# Redesigning a Minibinder Against an M15 Family Metallopeptidase

The target is an M15 family metallopeptidase from Bacillales.

Target sequence: SFIRLAHSCLDLEVRLTSGYRSAKEQNAVYAQGRSEPGRVVTNAKAGQSYHNYGLAVDFVIIHNNKADYDLNTDRNRNDIPDWQELGELGKALGFEWGGDWNSFPDYPHLQMDFGLSIRQLVAGKRPDEEETAPLADALKPLLD

Starting binder sequence: MSLKEIAKELVKEYKDDEKKFLKVLKKDLKKYIKKLKKKGGSTKGLTKKEVERLALKIAVYFVRAGASEKLWKAAFKEVKKVAKEL

Folding the sequences together gives this model.
């Protein structure tokens, strides 16, 4: 529903770029800008990201077959930046949007915690299959 | 009546009649928006962001209620239209 509503209601092309990340993958991302060169892109170590539990997804706006990371672009000319509108769409679908975070905003990031903290997930708690239906429904066009 | 319930009722009764669907939706939205303004203590109209949030939320509820793409797209546009009138 996220990609379809972005296209039909907002005239925006969106692609999902990242979902589940293993502990190894998370540590590799964490190393950037610390033990590896580049920008710091996360403060979460392995097990400390909702991506590690399949509860988060990243998206990107596509324009002319290229990713568009300009936070100020307003292609549908509604006086609201495109990234902000997609964040609002994600929230309407039940996601928490990383663009609302104060200390480390993450505009591509959407997550559903289903009432579970990282601590509970580390301890092995998981949402019931029925609880995750809204996440699966929102991401239905993920597979090509 | 909540927006979720409004969406379910409208899809159930009017999914095959877009004109009637939009007419009833307009009536229900006017009531809902006036209720929001009164509850919030504001006499001003909704901001552009507030209108967008409402329009997106309604579109999501119609998707979840089983509305066709034609109907949720039309509902999204109708919210923006009604909000401008108020």
């Amino acid at each position: 529903s996220f990609i379809r509503l972005a296209h039909s209601c907002l005239d925006l092309e969106v692609r999902l770029t990242s979902g589940y990340r293993s502990a190894k993958e998370q540590n590799a991302v964490y190393a950037q800008g610390r033990s590896e060169p580049g920008r710091v892109v996360t403060n979460a170590k392995a097990g400390q990201s909702y991506h590690n539990y399949g509860l988060a997804v990243d998206f990107v706006i596509i324009h002319n077959n290229k990713a568009d990371y300009d936070l100020n672009t307003d292609r549908n000319r509604n006086d609201i930046p495109d990234w902000q509108e997609l964040g609002e769409l994600g929230k309407a679908l039940g996601f928490e949007w990383g663009g609302d975070w104060n200390s480390f905003p993450d505009y591509p990031h959407l997550q559903m915690d289903f009432g579970l903290s990282i601590r509970q997930l580390v301890a092995g708690k998981r949402p019931d299959e029925e609880e995750t239906a809204p996440l699966a429904d929102a991401l239905k066009p993920l597979l090509d | 009546m909540s927006l979720k319930e409004i969406a379910k009722e409208l899809v159930k009764e009017y999914k095959d009649d877009e004109k009637k669907f939009l007419k009833v939706l307009k009536k229900d939205l006017k009531k809902y928006i006036k209720k929001l303004k009164k509850k919030g203590g504001s006499t001003k109209g909704l901001t552009k962001k507030e209108v967008e949030r409402l329009a997106l939320k309604i579109a999501v509820y119609f998707v979840r209620a089983g509305a066709s793409e034609k109907l949720w797209k039309a509902a999204f546009k109708e919210v923006k239209k009604v909000a401008k009138e108020l």

All structures here are computed, and every outcome is a predicted change in binding, not a measured one.

## Trial 1: arginine 53 to leucine

The first substitution replaced arginine 53, on the binder's third helix, with leucine. It is computed to be unfavorable, so the starting design stayed the current lead. Arg53 had formed a salt bridge with the target's Glu88, although the target's like-charged Lys91 lay nearby. The model gave no reliable placement for Leu53, but an uncharged side chain cannot replace that salt bridge, which probably contributed to the loss.

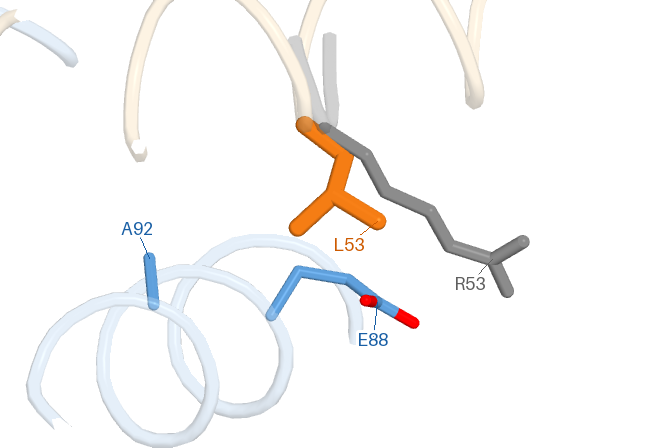
Arginine 53 to leucine is shown with the old side chain gray, the new one orange, and the target's Glu88 and Ala92 blue. Dashes in these pictures mark polar contacts in a single prediction; only those that persist from model to model count as bonds in the text.

## Trial 2: valine 60 to leucine and tryptophan 72 to methionine

This trial paired a substitution on helix 3 with one on helix 4. The pair is disfavored by the calculation and was not kept. Val60 had rested against the target's Ala92 and Leu93, while Trp72 had covered Arg4 and Leu5 and hydrogen-bonded to Ser8. Neither new side chain could be placed with confidence. Methionine lacks the aromatic ring of tryptophan, which may matter, but the two effects cannot be separated.

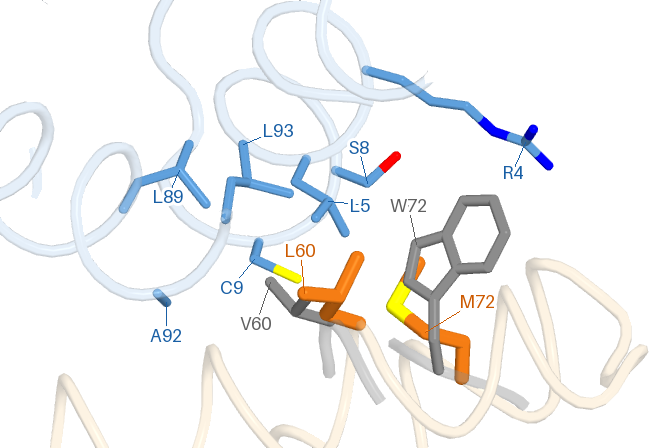
Valine 60 to leucine and tryptophan 72 to methionine are shown with the target's Arg4, Leu5, Ser8, Cys9, Leu89, Ala92 and Leu93.

## Trial 3: arginine 64 to glutamine and lysine 73 to glutamate

Here one basic residue on helix 3 became neutral and another on helix 4 became acidic. The calculation found the pair essentially neutral, and the current lead was unchanged. Arg64 had hydrogen-bonded to the backbone of the target's Leu93 and lain against that residue; Gln64 made no lasting contact. Lys73 had only grazed Ser8 and Cys9, whereas Glu73 settled against Ser8. That gain may have offset the loss at position 64, though the trial cannot prove it.

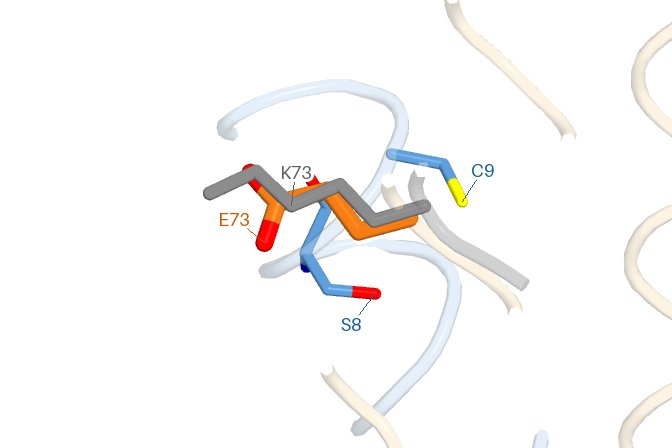
Lysine 73 to glutamate is shown beside the target's Ser8 and Cys9.

## Trial 4: lysine 49 to arginine and phenylalanine 76 to leucine

This pair kept the positive charge at position 49 on helix 3 but removed an aromatic ring at position 76 on helix 4. It is inferior by the score, and neither substitution was carried forward. Lys49 had made only slight contact with the target's Ile80 and Gln84, while Phe76 had covered Cys9 and Leu10. The variant's pose was too uncertain to read. Loss of the ring is one plausible cause, not an isolated one.

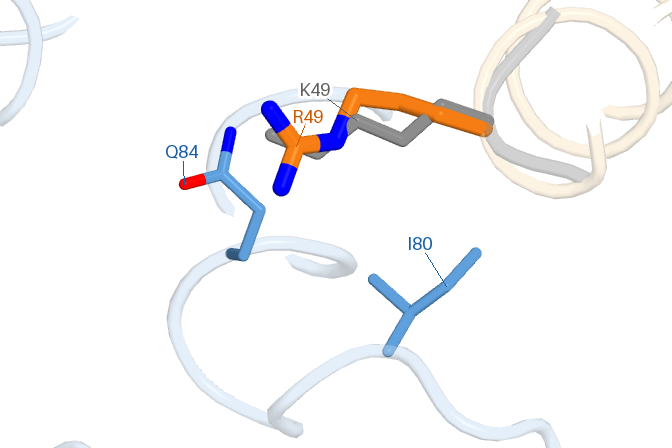
Lysine 49 to arginine, laid onto the earlier design's pose, is shown with the target's Ile80 and Gln84.

## Trial 5: phenylalanine 76 to tyrosine

Position 76 was changed again, this time alone and to another aromatic residue. The substitution is predicted to boost binding, and Tyr76 entered the current lead. Both the old and new side chains lay against the target's Cys9 and Leu10, so the listed contacts do not explain the gain. What the trial does show is that this site accepts an aromatic ring carrying a polar hydroxyl.

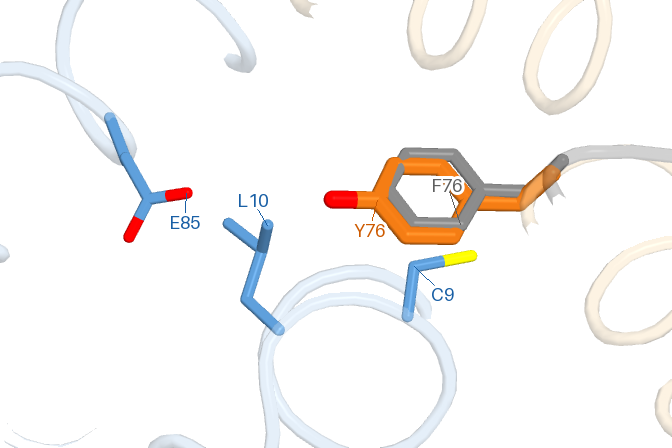
Phenylalanine 76 to tyrosine is shown with the target's Cys9, Leu10 and Glu85.

## Trial 6: valine 63 to tyrosine and tyrosine 76 to tryptophan

Both substitutions, on helices 3 and 4, enlarged a side chain. Together they are predicted to destabilize the complex strongly, and the current lead kept Val63 and Tyr76. Val63 had touched the target's Leu5, and Tyr76 had covered Cys9 and Leu10. No dependable arrangement emerged for either replacement. The added bulk may have been hard to accommodate, but which residue did more harm is unknown.

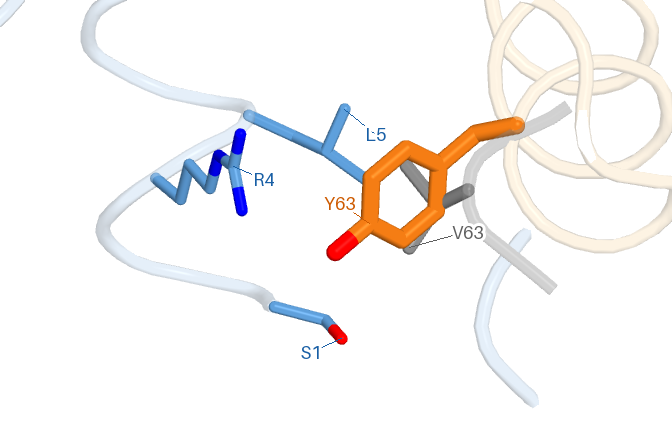
Valine 63 to tyrosine is shown with the target's Ser1, Arg4 and Leu5.

## Trial 7: glutamate 52 to arginine and arginine 64 to proline

This trial reversed a charge and introduced a proline, both on helix 3. The pair is computed to be highly unfavorable and was dropped. Glu52 had lain against the target's Ile80 and Glu85 despite sharing a negative charge with the latter, and Arg64 had hydrogen-bonded to the backbone of Leu93. The new contacts could not be resolved. Arginine might have been expected to suit Glu85, but proline generally disrupts helices and could have masked any benefit.

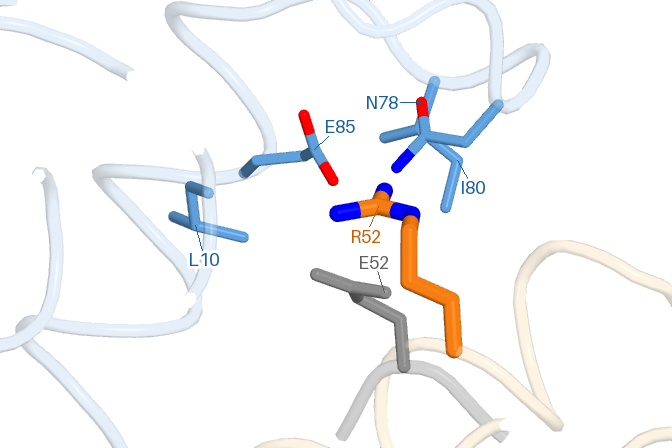
Glutamate 52 to arginine, laid onto the earlier design's pose, is shown with the target's Leu10, Asn78, Ile80 and Glu85.

## Trial 8: lysine 49 to tyrosine and tryptophan 72 to phenylalanine

An aromatic residue replaced lysine on helix 3, and a smaller aromatic replaced tryptophan on helix 4. The pair is favored by the calculation, and both substitutions joined the current lead. Lys49 had touched the target's Gln84; Tyr49 lay on Ile80. Trp72 had covered Arg4 and Leu5 and hydrogen-bonded to Ser8, while Phe72 gave up that bond but reached Arg4, Leu5, Ser8 and Cys9.

Nearby, the binder's Lys48 exchanged its salt bridge with Asp79 for a hydrogen bond to that residue's backbone, and Glu69 exchanged its salt bridge with Arg4 for a hydrogen bond to Ser8. Broader nonpolar contact may underlie the gain, which belongs to the pair.

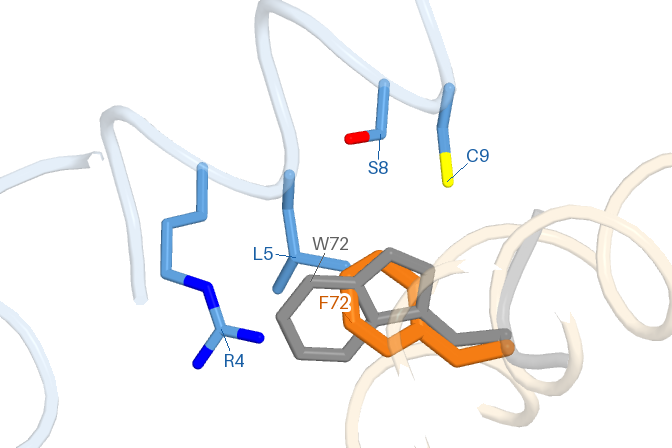
Tryptophan 72 to phenylalanine is shown with the target's Arg4, Leu5, Ser8 and Cys9.

## Trial 9: arginine 53 to lysine and valine 63 to serine

On helix 3, one basic residue replaced another and a small polar residue replaced valine. The pair is predicted to stabilize the complex, and both substitutions were carried forward. Arg53 had contacted and salt-bridged the target's Glu88; Lys53 kept the contact, though no salt bridge was modelled. Val63 had rested on Leu5, whereas Ser63 only brushed Ser1 and Leu5.

Elsewhere, Lys48 regained its salt bridge with Asp79, and Tyr49 gained contact and a hydrogen bond with Gln84. These shifts may outweigh the weaker direct contacts, but the gain cannot be assigned to either substitution.

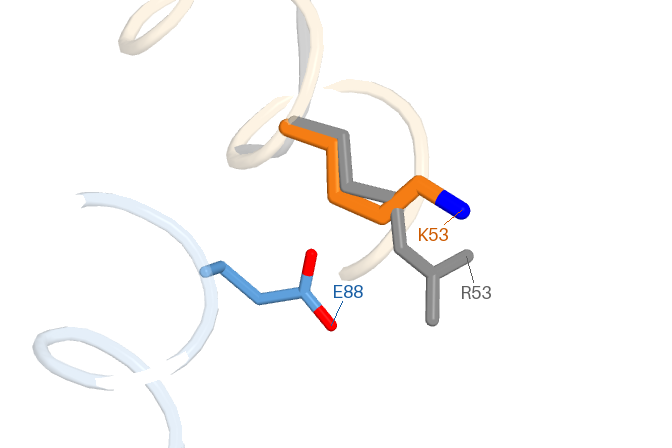
Arginine 53 to lysine is shown beside the target's Glu88.

## Trial 10: lysine 53 to proline and serine 63 to glutamine

The same two positions changed again. The new pair is inferior by the score, so Lys53 and Ser63 remained. Pro53 still touched the target's Glu88, and Gln63 improved on serine's slight contact by hydrogen-bonding to Ser1 and lying against Ser1 and Leu5. Yet Tyr49 lost its contacts with Gln84, and Lys48 lost its salt bridge with Asp79. Proline's poor fit within a helix is a likely contributor, though glutamine was not tested separately.

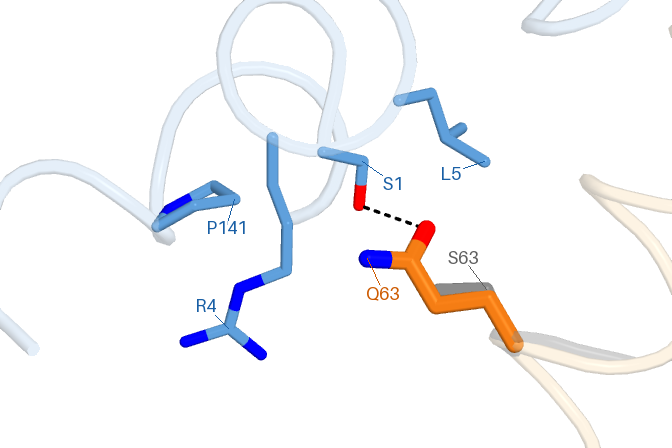
Serine 63 to glutamine is shown with the target's Ser1, Arg4, Leu5 and Pro141.

## Trial 11: glycine 45 to proline and glutamate 52 to methionine

One substitution fell in a binder loop, the other on helix 3. Together they are computed to be favorable, and both entered the current lead. Position 45 had no lasting target contact before or after. Glu52 had lain against the target's Ile80 and Glu85; Met52 touched both, plus Glu88. Removing a negative charge from beside Glu85 is a plausible source of the benefit, but the loop substitution may also have contributed.

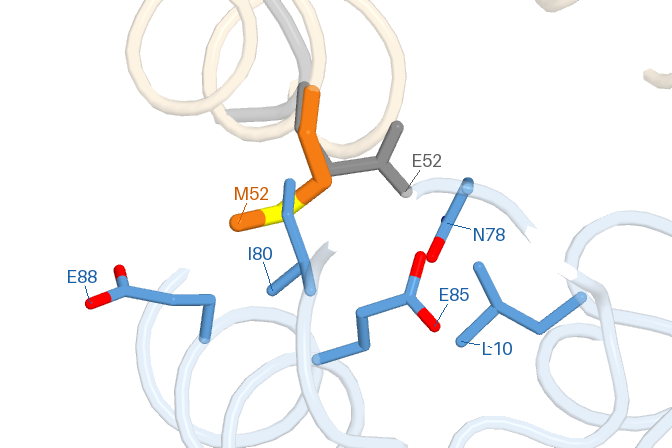
Glutamate 52 to methionine is shown with the target's Leu10, Asn78, Ile80, Glu85 and Glu88.

## Trial 12: glutamate 13 to lysine and aspartate 28 to isoleucine

These substitutions lay on helices 1 and 2. The calculation shows no meaningful change, so the current lead kept Glu13 and Asp28. Neither position had a steady target contact with the old or new residue, which fits the neutral result.

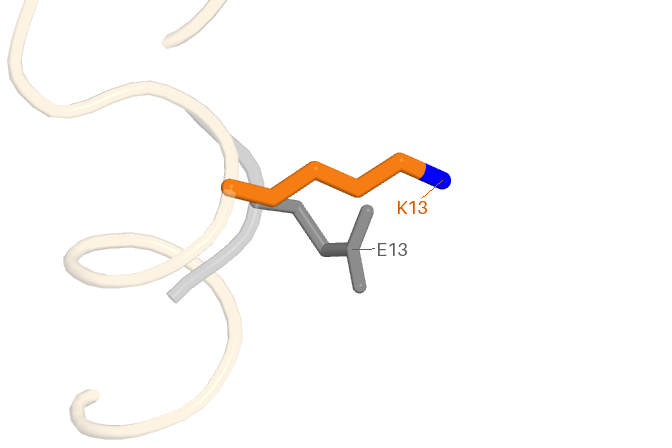
Glutamate 13 to lysine is shown, with no target residue close enough to be drawn.

## Trial 13: glutamate 13 to lysine

The helix 1 substitution was then tried alone. Predicted binding was again about level, and Glu13 stayed. Reversing the charge created no steady target contact, consistent with a position away from the interface.

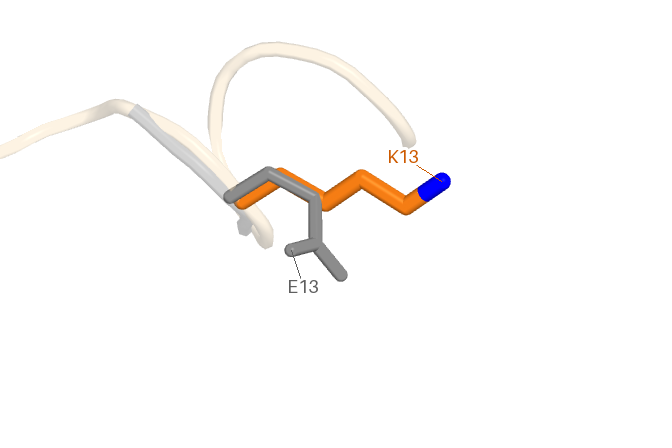
Glutamate 13 to lysine is shown on its own, with no target residue close enough to be drawn.

## Trial 14: lysine 57 to tryptophan and valine 60 to tryptophan

Two large aromatic residues were introduced on helix 3. They are strongly disfavored by the calculation, and neither was kept. Lys57 had made slight contact with the target's Ala92, while Val60 had rested on Ala92 and Leu93. The tryptophans had no trustworthy pose. Excess bulk is a reasonable suspicion, shared between the two positions.

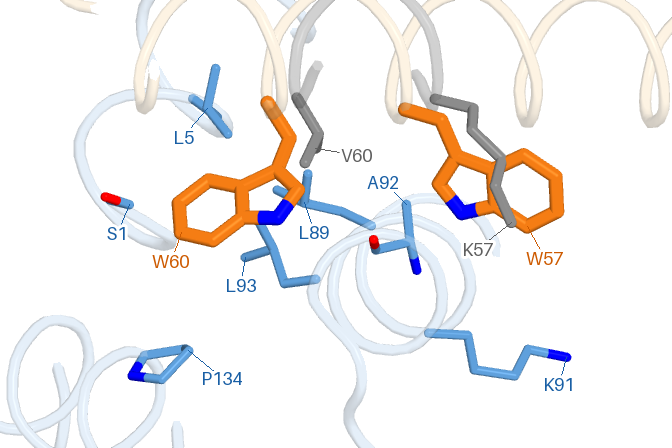
Lysine 57 to tryptophan and valine 60 to tryptophan are shown with the target's Ser1, Leu5, Leu89, Lys91, Ala92, Leu93 and Pro134.

## Trial 15: methionine 52 to phenylalanine and lysine 53 to glutamate

These neighboring helix 3 substitutions are predicted to diminish binding greatly, and the current lead was retained. Phe52 kept Met52's contacts with the target's Ile80, Glu85 and Glu88 and added Leu10. Glu53, however, placed a negative charge near Glu88, where Lys53 had made a favorable contact. Leu56 also lost its contact with Leu10. Charge repulsion probably contributed, though phenylalanine's own effect remains unknown.

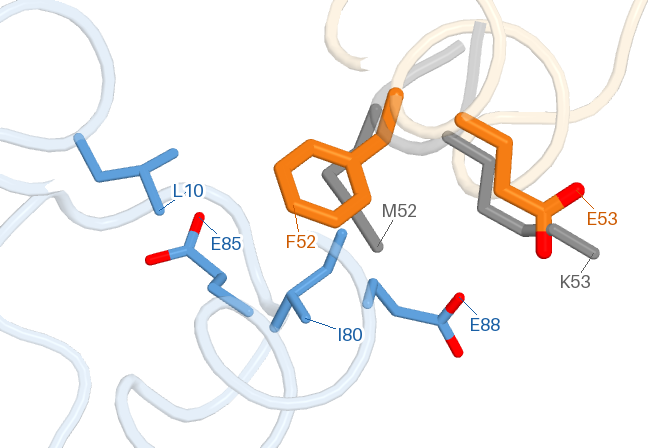
Methionine 52 to phenylalanine and lysine 53 to glutamate are shown with the target's Leu10, Ile80, Glu85 and Glu88.

## Trial 16: leucine 56 to glycine

This single substitution removed a nonpolar side chain from helix 3. It is computed to be severely unfavorable, and Leu56 stayed. Leu56 had covered the target's Leu10, Glu88 and Leu89; Gly56 made only slight contact with Leu89 and Ala92. Tyr49 also lost its hydrogen bonds to Gln84 and Glu88. Losing the nonpolar side chain is the likeliest explanation, and small gains by Met52 and Tyr76 did not compensate.

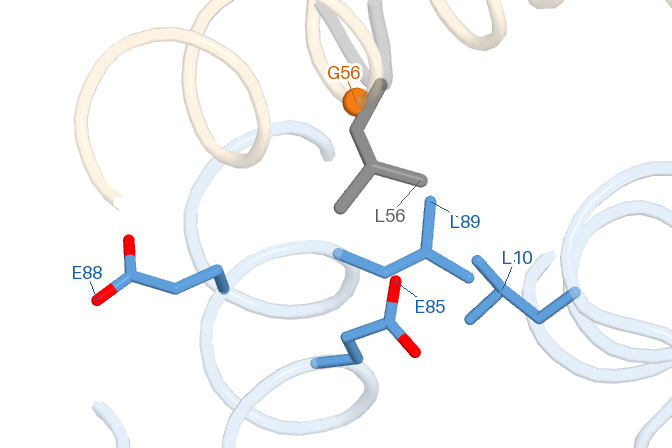
Leucine 56 to glycine is shown with the target's Leu10, Glu85, Glu88 and Leu89.

## Trial 17: aspartate 28 to isoleucine and alanine 55 to glutamine

One substitution lay on helix 2, the other on helix 3. The pair is superior by the score, and both became part of the current lead. Neither position made a steady target contact before or after. Elsewhere, Tyr76 gained a hydrogen bond to the backbone of the target's Cys9, while Glu69 lost a salt bridge with Arg4. These mixed changes do not clearly explain the gain or show which substitution produced it.

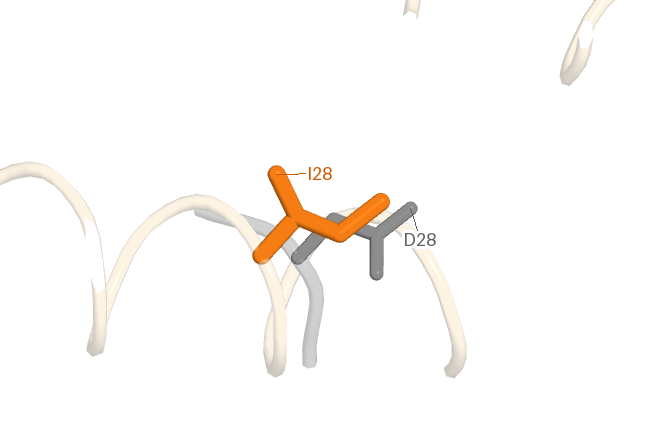
Aspartate 28 to isoleucine is shown, with no target residue close enough to be drawn.

## Trial 18: arginine 64 to isoleucine

Position 64 was changed alone, from a basic residue to a nonpolar one. The substitution is predicted to destabilize the complex, so Arg64 was kept. Arg64 had hydrogen-bonded to the backbone of the target's Leu93 and lain against it; Ile64 made no steady contact. Isoleucine's side chain cannot form hydrogen bonds, which plausibly accounts for much of the loss.

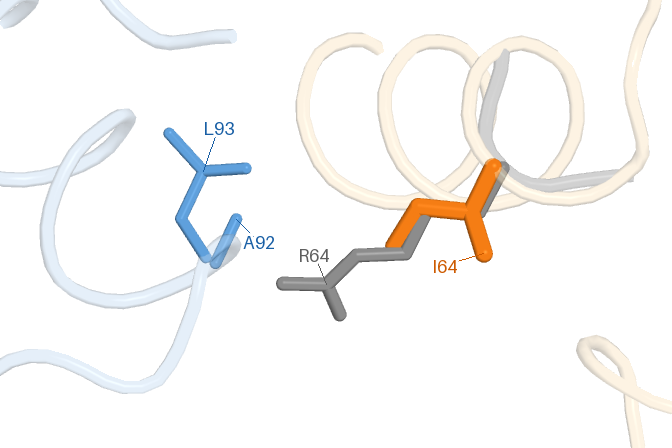
Arginine 64 to isoleucine is shown with the target's Ala92 and Leu93.

## The overall best design

The best design was the lead established in trial 17. It carries isoleucine 28, proline 45, tyrosine 49, methionine 52, lysine 53, glutamine 55, serine 63, phenylalanine 72 and tyrosine 76, and its predicted binding is far better than that of the starting design.

Best binder sequence: MSLKEIAKELVKEYKDDEKKFLKVLKKILKKYIKKLKKKGGSTKPLTKYEVMKLQLKIAVYFSRAGASEKLFKAAYKEVKKVAKEL

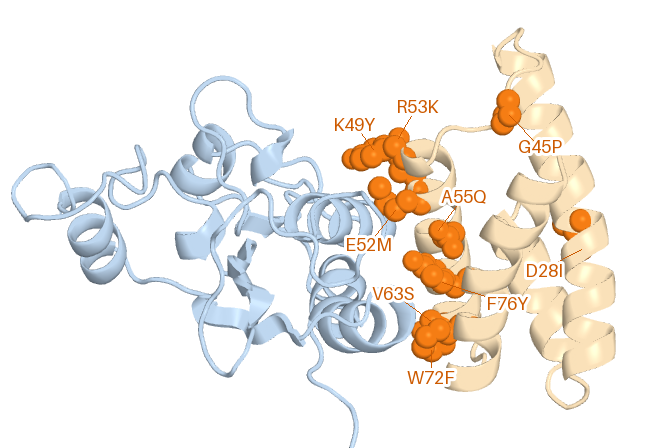
The whole complex is shown with the target pale blue, the binder pale orange, and the side chains that differ from the start as orange spheres.

## What this target wants from a binder

The predictions favor a nonpolar core flanked by well-matched polar contacts. Leucine at position 56 has the clearest support: it covers the target's Leu10 and Leu89, and glycine there was severely unfavorable on its own. Valine 60 suits Ala92 and Leu93; leucine and tryptophan both appeared in losing pairs, so enlarging it looks risky but is not separately tested.

On helix 4, aromatic residues look best. Tyrosine 76 improved on phenylalanine by itself, while leucine and tryptophan fared badly in pairs. Phenylalanine 72 serves well across Arg4, Leu5, Ser8 and Cys9, though it arrived with tyrosine 49, which reaches Ile80, Gln84 and Glu88.

Charge matters near the target's acidic residues. Position 53 should stay basic opposite Glu88: leucine alone was unfavorable, and proline and glutamate fell in losing pairs. Methionine 52 is a sensible neighbor to Ile80 and Glu85, with its benefit shared with proline 45. Lysine 48 can pair with Asp79. Arginine 64 is worth keeping for the backbone of Leu93, since isoleucine alone was unfavorable, although glutamine was tolerated in one pair. At position 63, serine is the safest choice seen, while tyrosine and glutamine appeared in losing pairs.

The predictions therefore advise against acidic residues facing Glu88, prolines within helix 3, and cavities at position 56. Away from the interface, position 13 is permissive, while the gain involving positions 28 and 55 shows that residues without target contacts can still accompany better predicted binding.